# Substitutions in a minibinder against steroid Delta-isomerase

The target was steroid Delta-isomerase from Comamonas testosteroni.

Target sequence: MNTPEHMTAVVQRYVAALNAGDLDGIVALFADDATVEDPVGSEPRSGTAAIREFYANSLKLPLAVELTQEVRAVANEAAFAFTVSFEYQGRKTVVAPIDHFRFNGAGKVVSMRALFGEKNIHAGA

Starting binder sequence: DEEDEEDVEGIVDVEIESEDVGPVIAYNFTFTDEDGDTYTIYVPVPNYGGPDDEEALRRKALRKAARRVRRILRRLRR

A model of the two together, with the target as the first chain:
């Protein structure tokens, strides 16, 4: 069983790796058969190669990532609210999702689902 | 009611630039009016689809941008 401390640490490592652009660090958190559905409603990426490709693409622009509330970690699941900021052609964008991780018995993420829609995307000045 | 998705009264050209940043697609639409003045509308949207849905997302974003430009042009006429 995954401890709340372990699951919270994995969320914190995920956030740190995104901030650092550490693709290998991100991929290492996932099980080999994991899925990433980001945003929820999109076609899930399945397996290490697809997940690596997804995050490599996401990291094309430098990201600033910040947890906005304490991580909720219970049983084999964690959910966390956070912001992701990036700049495209001089335009700042902030996305405020809630992500969900489900963990396997080895403490790896087997499912990631990112909940956000249009109202959670903010284009700044 | 709008019959054409790109048909904004007083606009003669629309240039589209975009970046797929994984969970989000960032669109910049640059509208050019009859006098050569430009209006750039930034529309970031959730990336819900694979390749087959990308055109639908772009059209929805363009309609949103067009509505914003119509409001701008109406205010300038006053």
């Amino acid at each position: 069983m995954n401890t709340p401390e372990h699951m919270t640490a994995v969320v914190q490592r995920y956030v740190a790796a995104l901030n650092a652009g550490d693709l290998d660090g991100i991929v290492a958190l996932f099980a080999d058969d994991a899925t990433v559905e980001d945003p929820v409603g999109s076609e899930p990426r399945s397996g290490t190669a697809a997940i690596r490709e997804f995050y490599a693409n996401s990291l094309k622009l430098p990201l600033a990532v910040e947890l906005t509330q304490e991580v909720r970690a219970v049983a084999n699941e964690a959910a966390f609210a956070f912001t992701v900021s990036f700049e495209y052609q001089g335009r700042k964008t902030v996305v405020a999702p809630i992500d969900h991780f489900r963990f396997n018995g080895a403490g790896k993420v087997v499912s990631m689902r990112a909940l956000f829609g249009e109202k959670n995307i903010h284009a700044g000045a | 009611d709008e019959e054409d998705e790109e048909d904004v009264e007083g606009i003669v050209d629309v240039e589209i630039e975009s970046e797929d940043v994984g969970p989000v697609i960032a669109y910049n639409f640059t509208f050019t009016d009859e006098d050569g003045d430009t209006y750039t509308i930034y529309v970031p949207v959730p990336n819900y689809g694979g390749p087959d849905d990308e055109e639908a997302l772009r059209r929805k974003a363009l309609r949103k941008a067009a509505r914003r430009v119509r409001r701008i042009l109406r205010r300038l006429r006053r």

Every structure and every effect on binding described here came from computation, not experiment.

## V21Y/V45S

The binder's loop residue Val21 rested against target Leu61 and Phe86, while Val45, in its third strand, grazed target Ile121. Against the parent, here the starting design, V21Y/V45S likely tied on predicted binding and was dropped. Tyr21 added contacts with target Lys60 and Tyr88 and a backbone hydrogen bond to Ser58, and Ser45 stayed marginal. Touching more of the target brought no evident benefit.

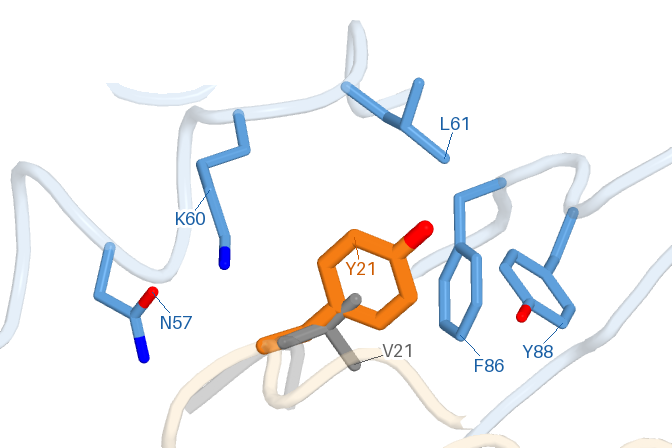
V21Y near target Leu61, Phe86 and Tyr88, with the old side chain gray, the new one orange and target residues blue. The close-ups each come from a single predicted structure, whose polar contacts are dashed; the description keeps to bonds found in a majority of the models.

## Y48D

Tyr48, in a binder loop, lay against target Pro39 and Gly41. Substituting aspartate did not change predicted binding, so the parent stayed. Asp48 only brushed that target loop, suggesting that the ring had contributed little. Elsewhere, binder Lys60 lost its salt bridge to target Glu118, which binder Lys64 now touched.

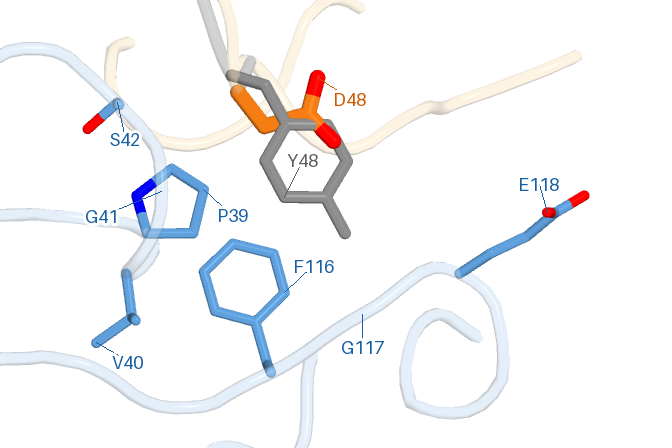
Y48D beside target Pro39, Gly41 and Ser42.

## P23N/Y48Q

Binder loop residue Pro23 sat against target Asp38, Phe54 and Phe116, and binder Tyr48 against target Pro39 and Gly41. Set against the parent, this mutant was indistinguishable in modelled binding and was not kept. Asn23 hydrogen-bonded to target Asp38, and Gln48 to the backbone of target Val40. Polar groups must shed water to form such bonds, which may have cancelled any gain.

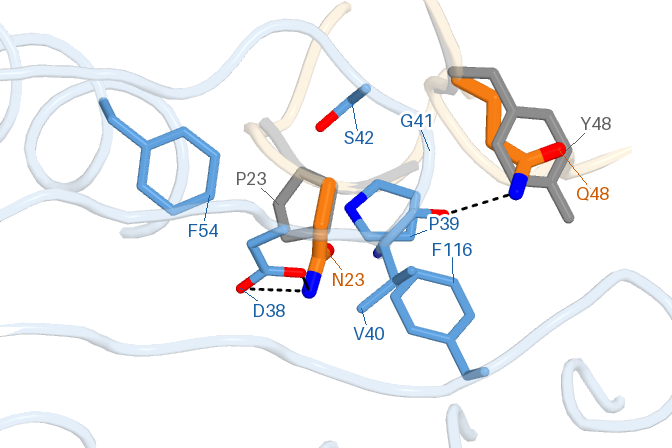
P23N/Y48Q with target Asp38, Val40, Phe54 and Phe116.

## S18M

Ser18, in the binder's first strand, made a backbone hydrogen bond to target Tyr88. The S18M mutant was expected to bind about as tightly as the parent, which was retained. Met18 lost that bond and scarcely reached Tyr88, so the longer side chain apparently found nothing to fill.

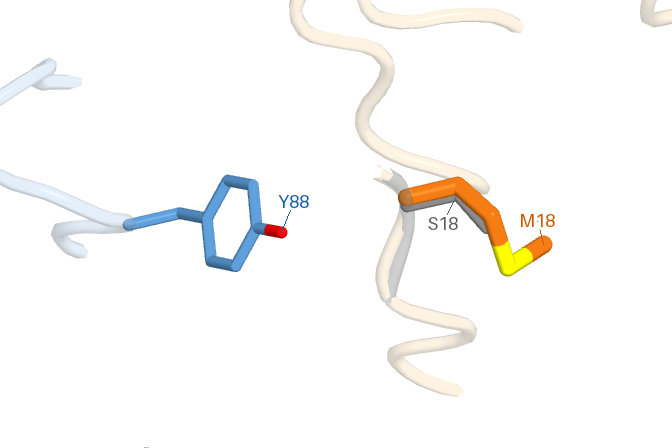
S18M next to target Tyr88.

## A26S

Ala26, in the binder's second strand, touched target Tyr88. The prediction for A26S was unchanged binding, and it was set aside. Ser26 kept the same contact, and its hydroxyl seemingly found no partner on the target.

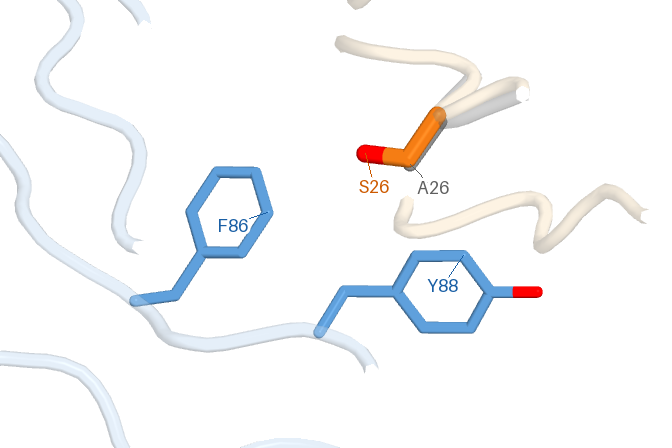
A26S near target Phe86 and Tyr88.

## S18W/E19L

Binder Ser18 bonded through its backbone to target Tyr88, while its neighbor Glu19 touched that ring and formed a salt bridge with target Lys60. S18W/E19L came out level with the parent in predicted binding and was discarded. Trp18 hardly met the target, but Leu19 lay against target Leu61 and Tyr88. Nonpolar packing may have compensated for the lost polar interactions.

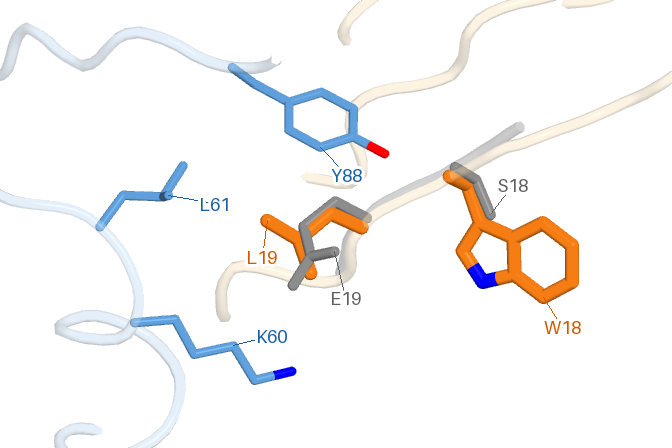
S18W/E19L with target Lys60, Leu61 and Tyr88.

## V24I/Y42W

Val24, in the binder's second strand, contacted target Phe86 and Phe116. Tyr42, in the third, lay against target Arg91 and Ala123 and hydrogen-bonded to Thr93. Enlarging both made no difference to computed binding, and the parent stood. Ile24 exchanged target Phe86 for Val95 and Ile121, while Trp42 kept the hydrogen bond and exchanged target Ala123 for Tyr88. These looked like trades of similar value.

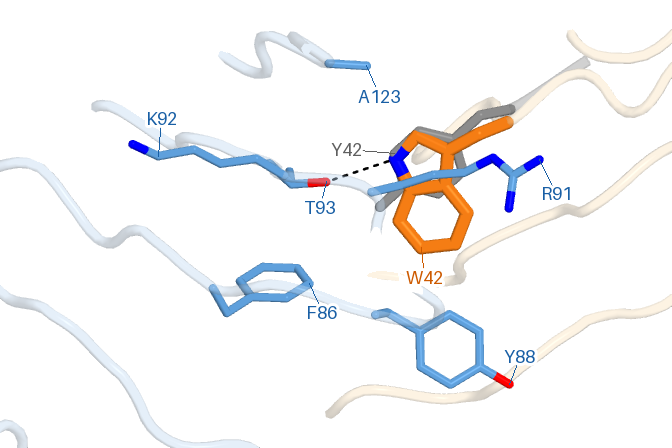
Y42W among target Tyr88, Arg91, Thr93 and Ala123.

## D20N/P44V

Asp20, in the binder's first strand, hydrogen-bonded to target Asn57 and, through its backbone, to both Asn57 and Lys60. Pro44, in the third strand, sat against target Thr93, Ile121 and Ala123. Compared with the parent, this mutant showed superior predicted binding and became the new parent.

Both new residues kept the old partners, so the contacts did not explain the gain. Valine generally suits a strand better than proline, and asparagine removed a negative charge, but neither substitution was tried alone.

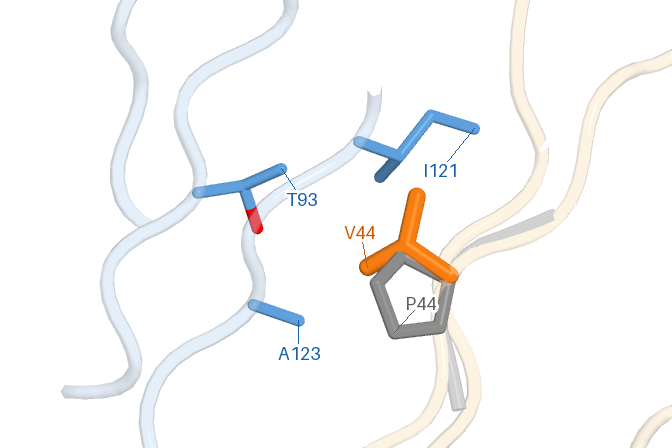
P44V against target Thr93, Ile121 and Ala123.

## P23A

The binder's Pro23 had nestled against target Asp38, Phe54 and Phe116. With alanine there, the mutant was expected to bind slightly more tightly than the parent, and P23A was carried forward. Ala23 still touched target Asp38 and Phe116, and binder Val21 gained contact with target Ser58. A small residue without proline's ring may have let the loop settle more comfortably.

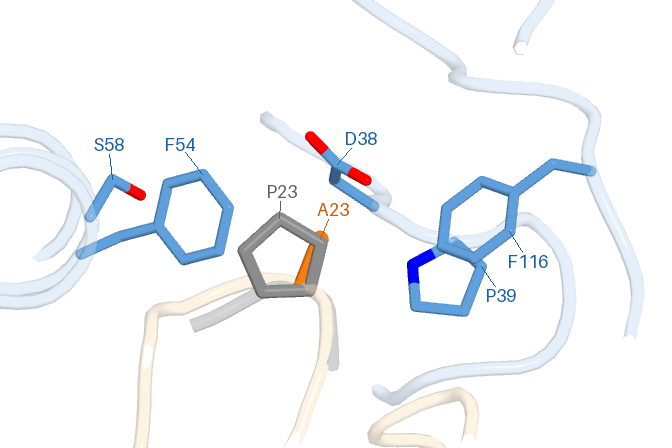
P23A near target Asp38, Phe54, Ser58 and Phe116.

## V21L/G49N

Binder Val21 now touched target Ser58 and Phe86, whereas Gly49, in another binder loop, had no lasting contact. The computed verdict on V21L/G49N was unchanged binding, so neither was kept. Leu21 reached target Lys60, Leu61 and Phe86 and bonded through its backbone to Ser58, while Asn49 skimmed target Ser42. As with tyrosine, extra bulk at position 21 seemed to add little.

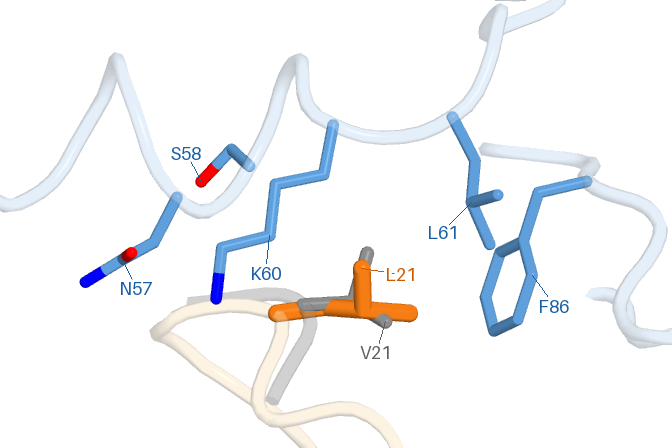
V21L among target Ser58, Lys60, Leu61 and Phe86.

## Y48D in the D20N/P23A/P44V parent

Binder Tyr48 still covered target Pro39 and Gly41. Against this parent, Y48D likely tied on predicted binding and was again left out. Asp48 held only the Pro39 contact. A similar result in two backgrounds strengthened the inference that the ring was dispensable.

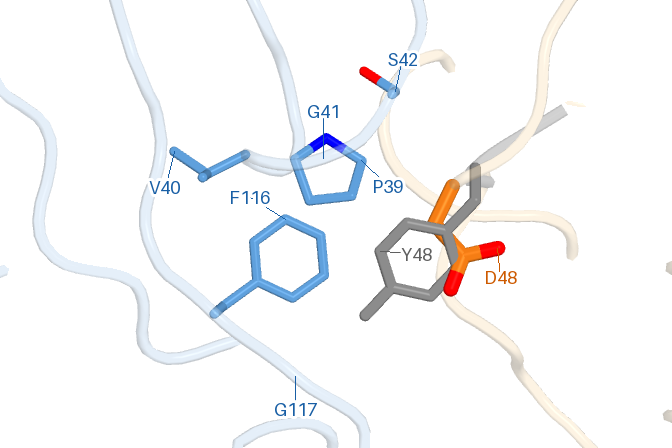
Y48D alongside target Pro39, Val40 and Gly41.

## F29I/Y42F

Phe29, in the binder's second strand, made no persistent target contact. Binder Tyr42 touched target Tyr88, Arg91 and Ala123 and hydrogen-bonded to Thr93. Together, these substitutions hurt predicted binding and were rejected. Phe42 kept the packing and added target Gly124 but lost the hydrogen bond. That loss may have mattered, or Ile29 may have disturbed the binder's own fold; this mutant could not separate the two.

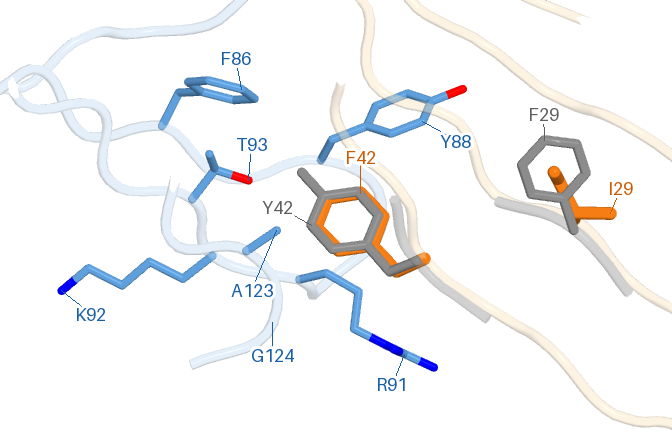
F29I/Y42F with target Tyr88, Arg91, Thr93 and Gly124.

## E19I/V45L

Binder Glu19 paired with target Lys60 and touched Tyr88, while binder Val45 only grazed target Ile121. Set against the parent, E19I/V45L was superior in modelled binding and became the new parent.

Ile19 gave up the salt bridge and lay against target Lys60, Leu61 and Tyr88, and Leu45 reached target Glu118, though binder Val21 and Ala26 lost some packing. A branched, strand-favoring side chain may have suited the largely nonpolar patch around position 19. However, leucine there had only tied when paired with S18W, and the gain could also have come from Leu45.

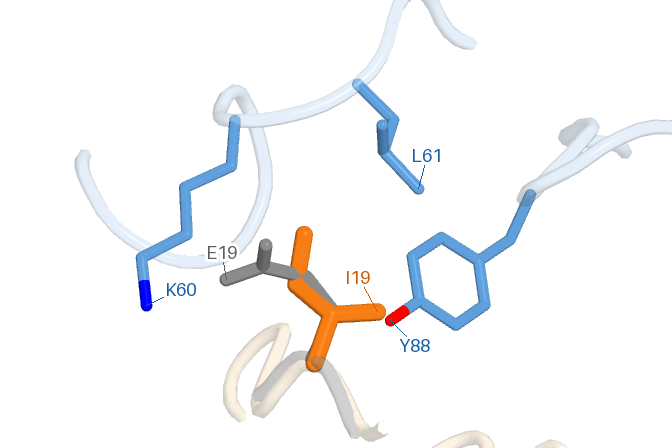
E19I against target Lys60, Leu61 and Tyr88.

## S18I/I41W

Binder Ser18 retained its backbone bond to target Tyr88, and Ile41, in the binder's third strand, brushed target Arg91. The mutant was expected to bind just as tightly as the parent and was not adopted. Ile18 preserved the bond, and Trp41 remained peripheral. Neither side chain appeared placed to use its added size.

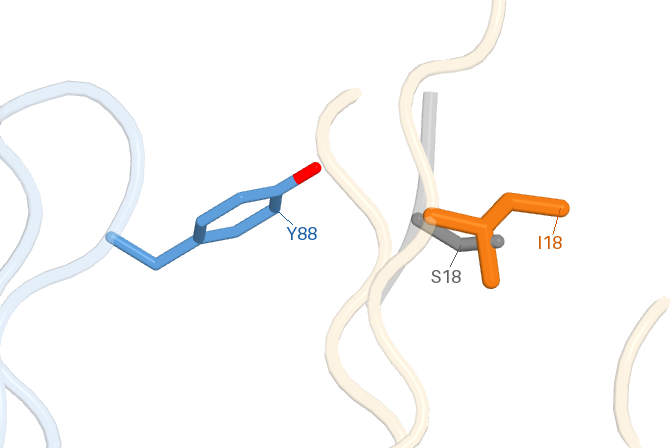
S18I beside target Tyr88.

## E17D

Glu17, in the binder's first strand, hydrogen-bonded to target Gln89. The prediction for E17D was unchanged binding, leaving the parent in place. The shorter Asp17 touched Gln89 without bonding to it, while binder Asn28 replaced binder Thr40 as a hydrogen-bond partner of target Arg91. The original bond was probably worth little.

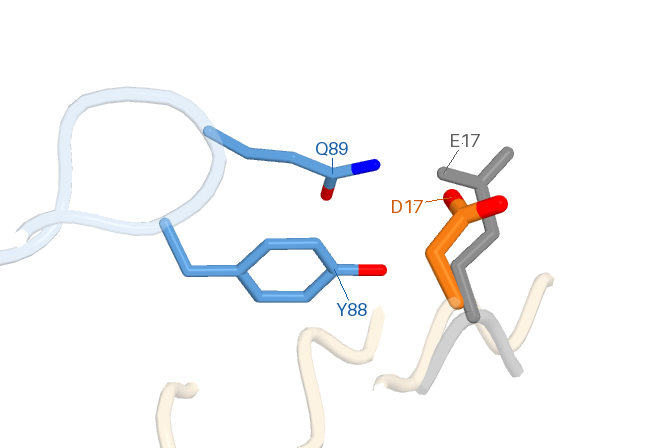
E17D near target Tyr88 and Gln89.

## G49N

Binder Gly49 had no stable partner on the target. On its own, G49N drew with the parent on predicted binding and was dropped. Binder Tyr48 gained a hydrogen bond to the backbone of target Phe116, but Asn49 found no lasting contact, consistent with a position at the rim of the interface.

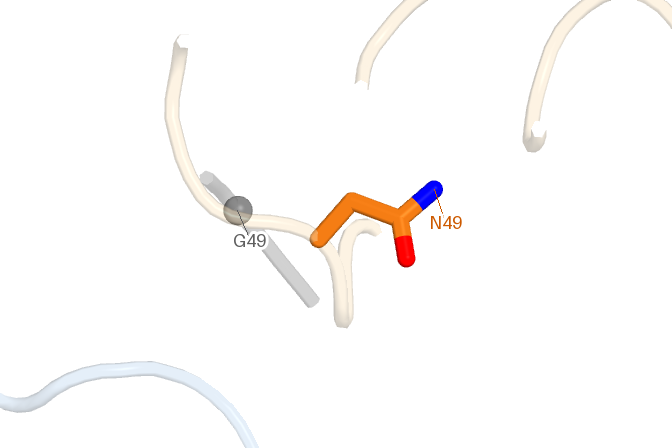
G49N, with no target residue close enough to be drawn.

## Y42F/G49N

Binder Tyr42 lay against target Arg91 and Ala123 and bonded to Thr93, while binder Gly49 remained free. This pair did not alter computed binding and was not kept. Phe42 again lost the hydrogen bond and gained target Gly124, and Asn49 now touched target Arg45 and bonded to the backbone of Glu43. Either these contacts offset the missing hydroxyl, or the earlier setback owed more to F29I.

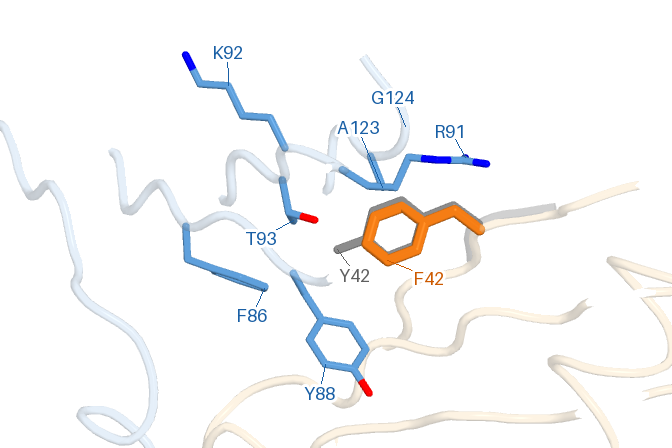
Y42F among target Arg91, Thr93, Ala123 and Gly124.

## V24Y/Y48L

Binder Val24 contacted target Phe86 and Phe116, and binder Tyr48 contacted target Pro39 and Gly41. The mutant's predicted binding was indistinguishable from that of the parent, which was retained. Tyr24 added target Val95, while Leu48 kept only target Pro39. Position 24 apparently had room for a ring without clearly profiting from one.

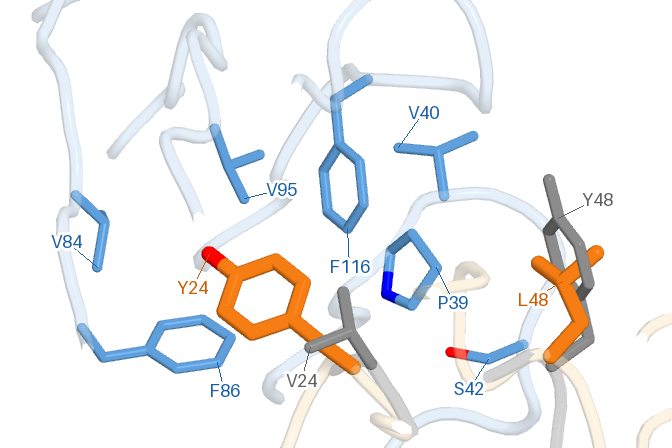
V24Y/Y48L with target Pro39, Phe86, Val95 and Phe116.

## D20N/P44V, P23A and E19I/V45L together

The best design carried E19I/D20N/P23A/P44V/V45L. It was predicted to bind far better than the starting design, and its interface was modelled with confidence.

Final binder sequence: DEEDEEDVEGIVDVEIESINVGAVIAYNFTFTDEDGDTYTIYVVLPNYGGPDDEEALRRKALRKAARRVRRILRRLRR

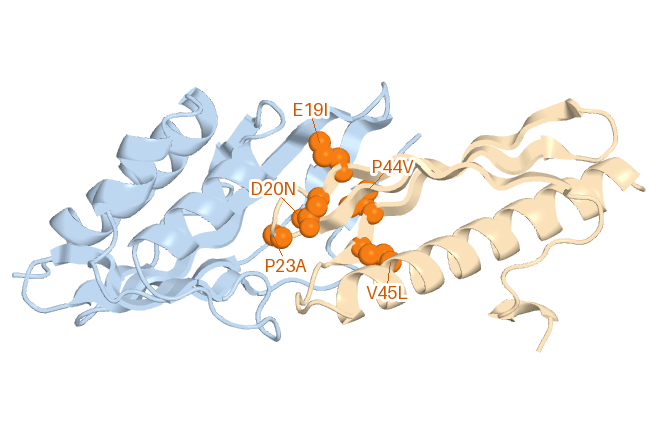
The whole final complex, with the target pale blue, the binder pale orange and the side chains of E19I/D20N/P23A/P44V/V45L as orange spheres.

## What this target wanted from a binder

The predictions favored mostly compact, nonpolar side chains at the interface. Binder Ile19 met target Lys60, Leu61 and Tyr88; binder Ala23 and Val24 covered target Phe54, Phe86 and Phe116; and binder Val44, Leu45 and Pro46 lay across target Thr93, Glu118, Ile121 and Ala123. Only the slight benefit of alanine at 23 was isolated. Ile19 was favored together with Leu45, and Val44 together with neutral Asn20.

Polar contacts surrounded this packing. The backbones of binder Ser18, Asn20 and Thr40 bonded to target Tyr88, Lys60 and Arg91, respectively, and binder Lys60 and Lys64 formed salt bridges with target Glu118. At binder position 42, an aromatic residue able to hydrogen-bond to target Thr93 was the cautious choice.

The predictions argued against combining F29I with Y42F. They also gave no reason to add bulk at binder positions 18, 21, 24 or 41, or to pursue extra hydrogen bonds from positions 23, 48 or 49, since mutants that did so only matched their parents.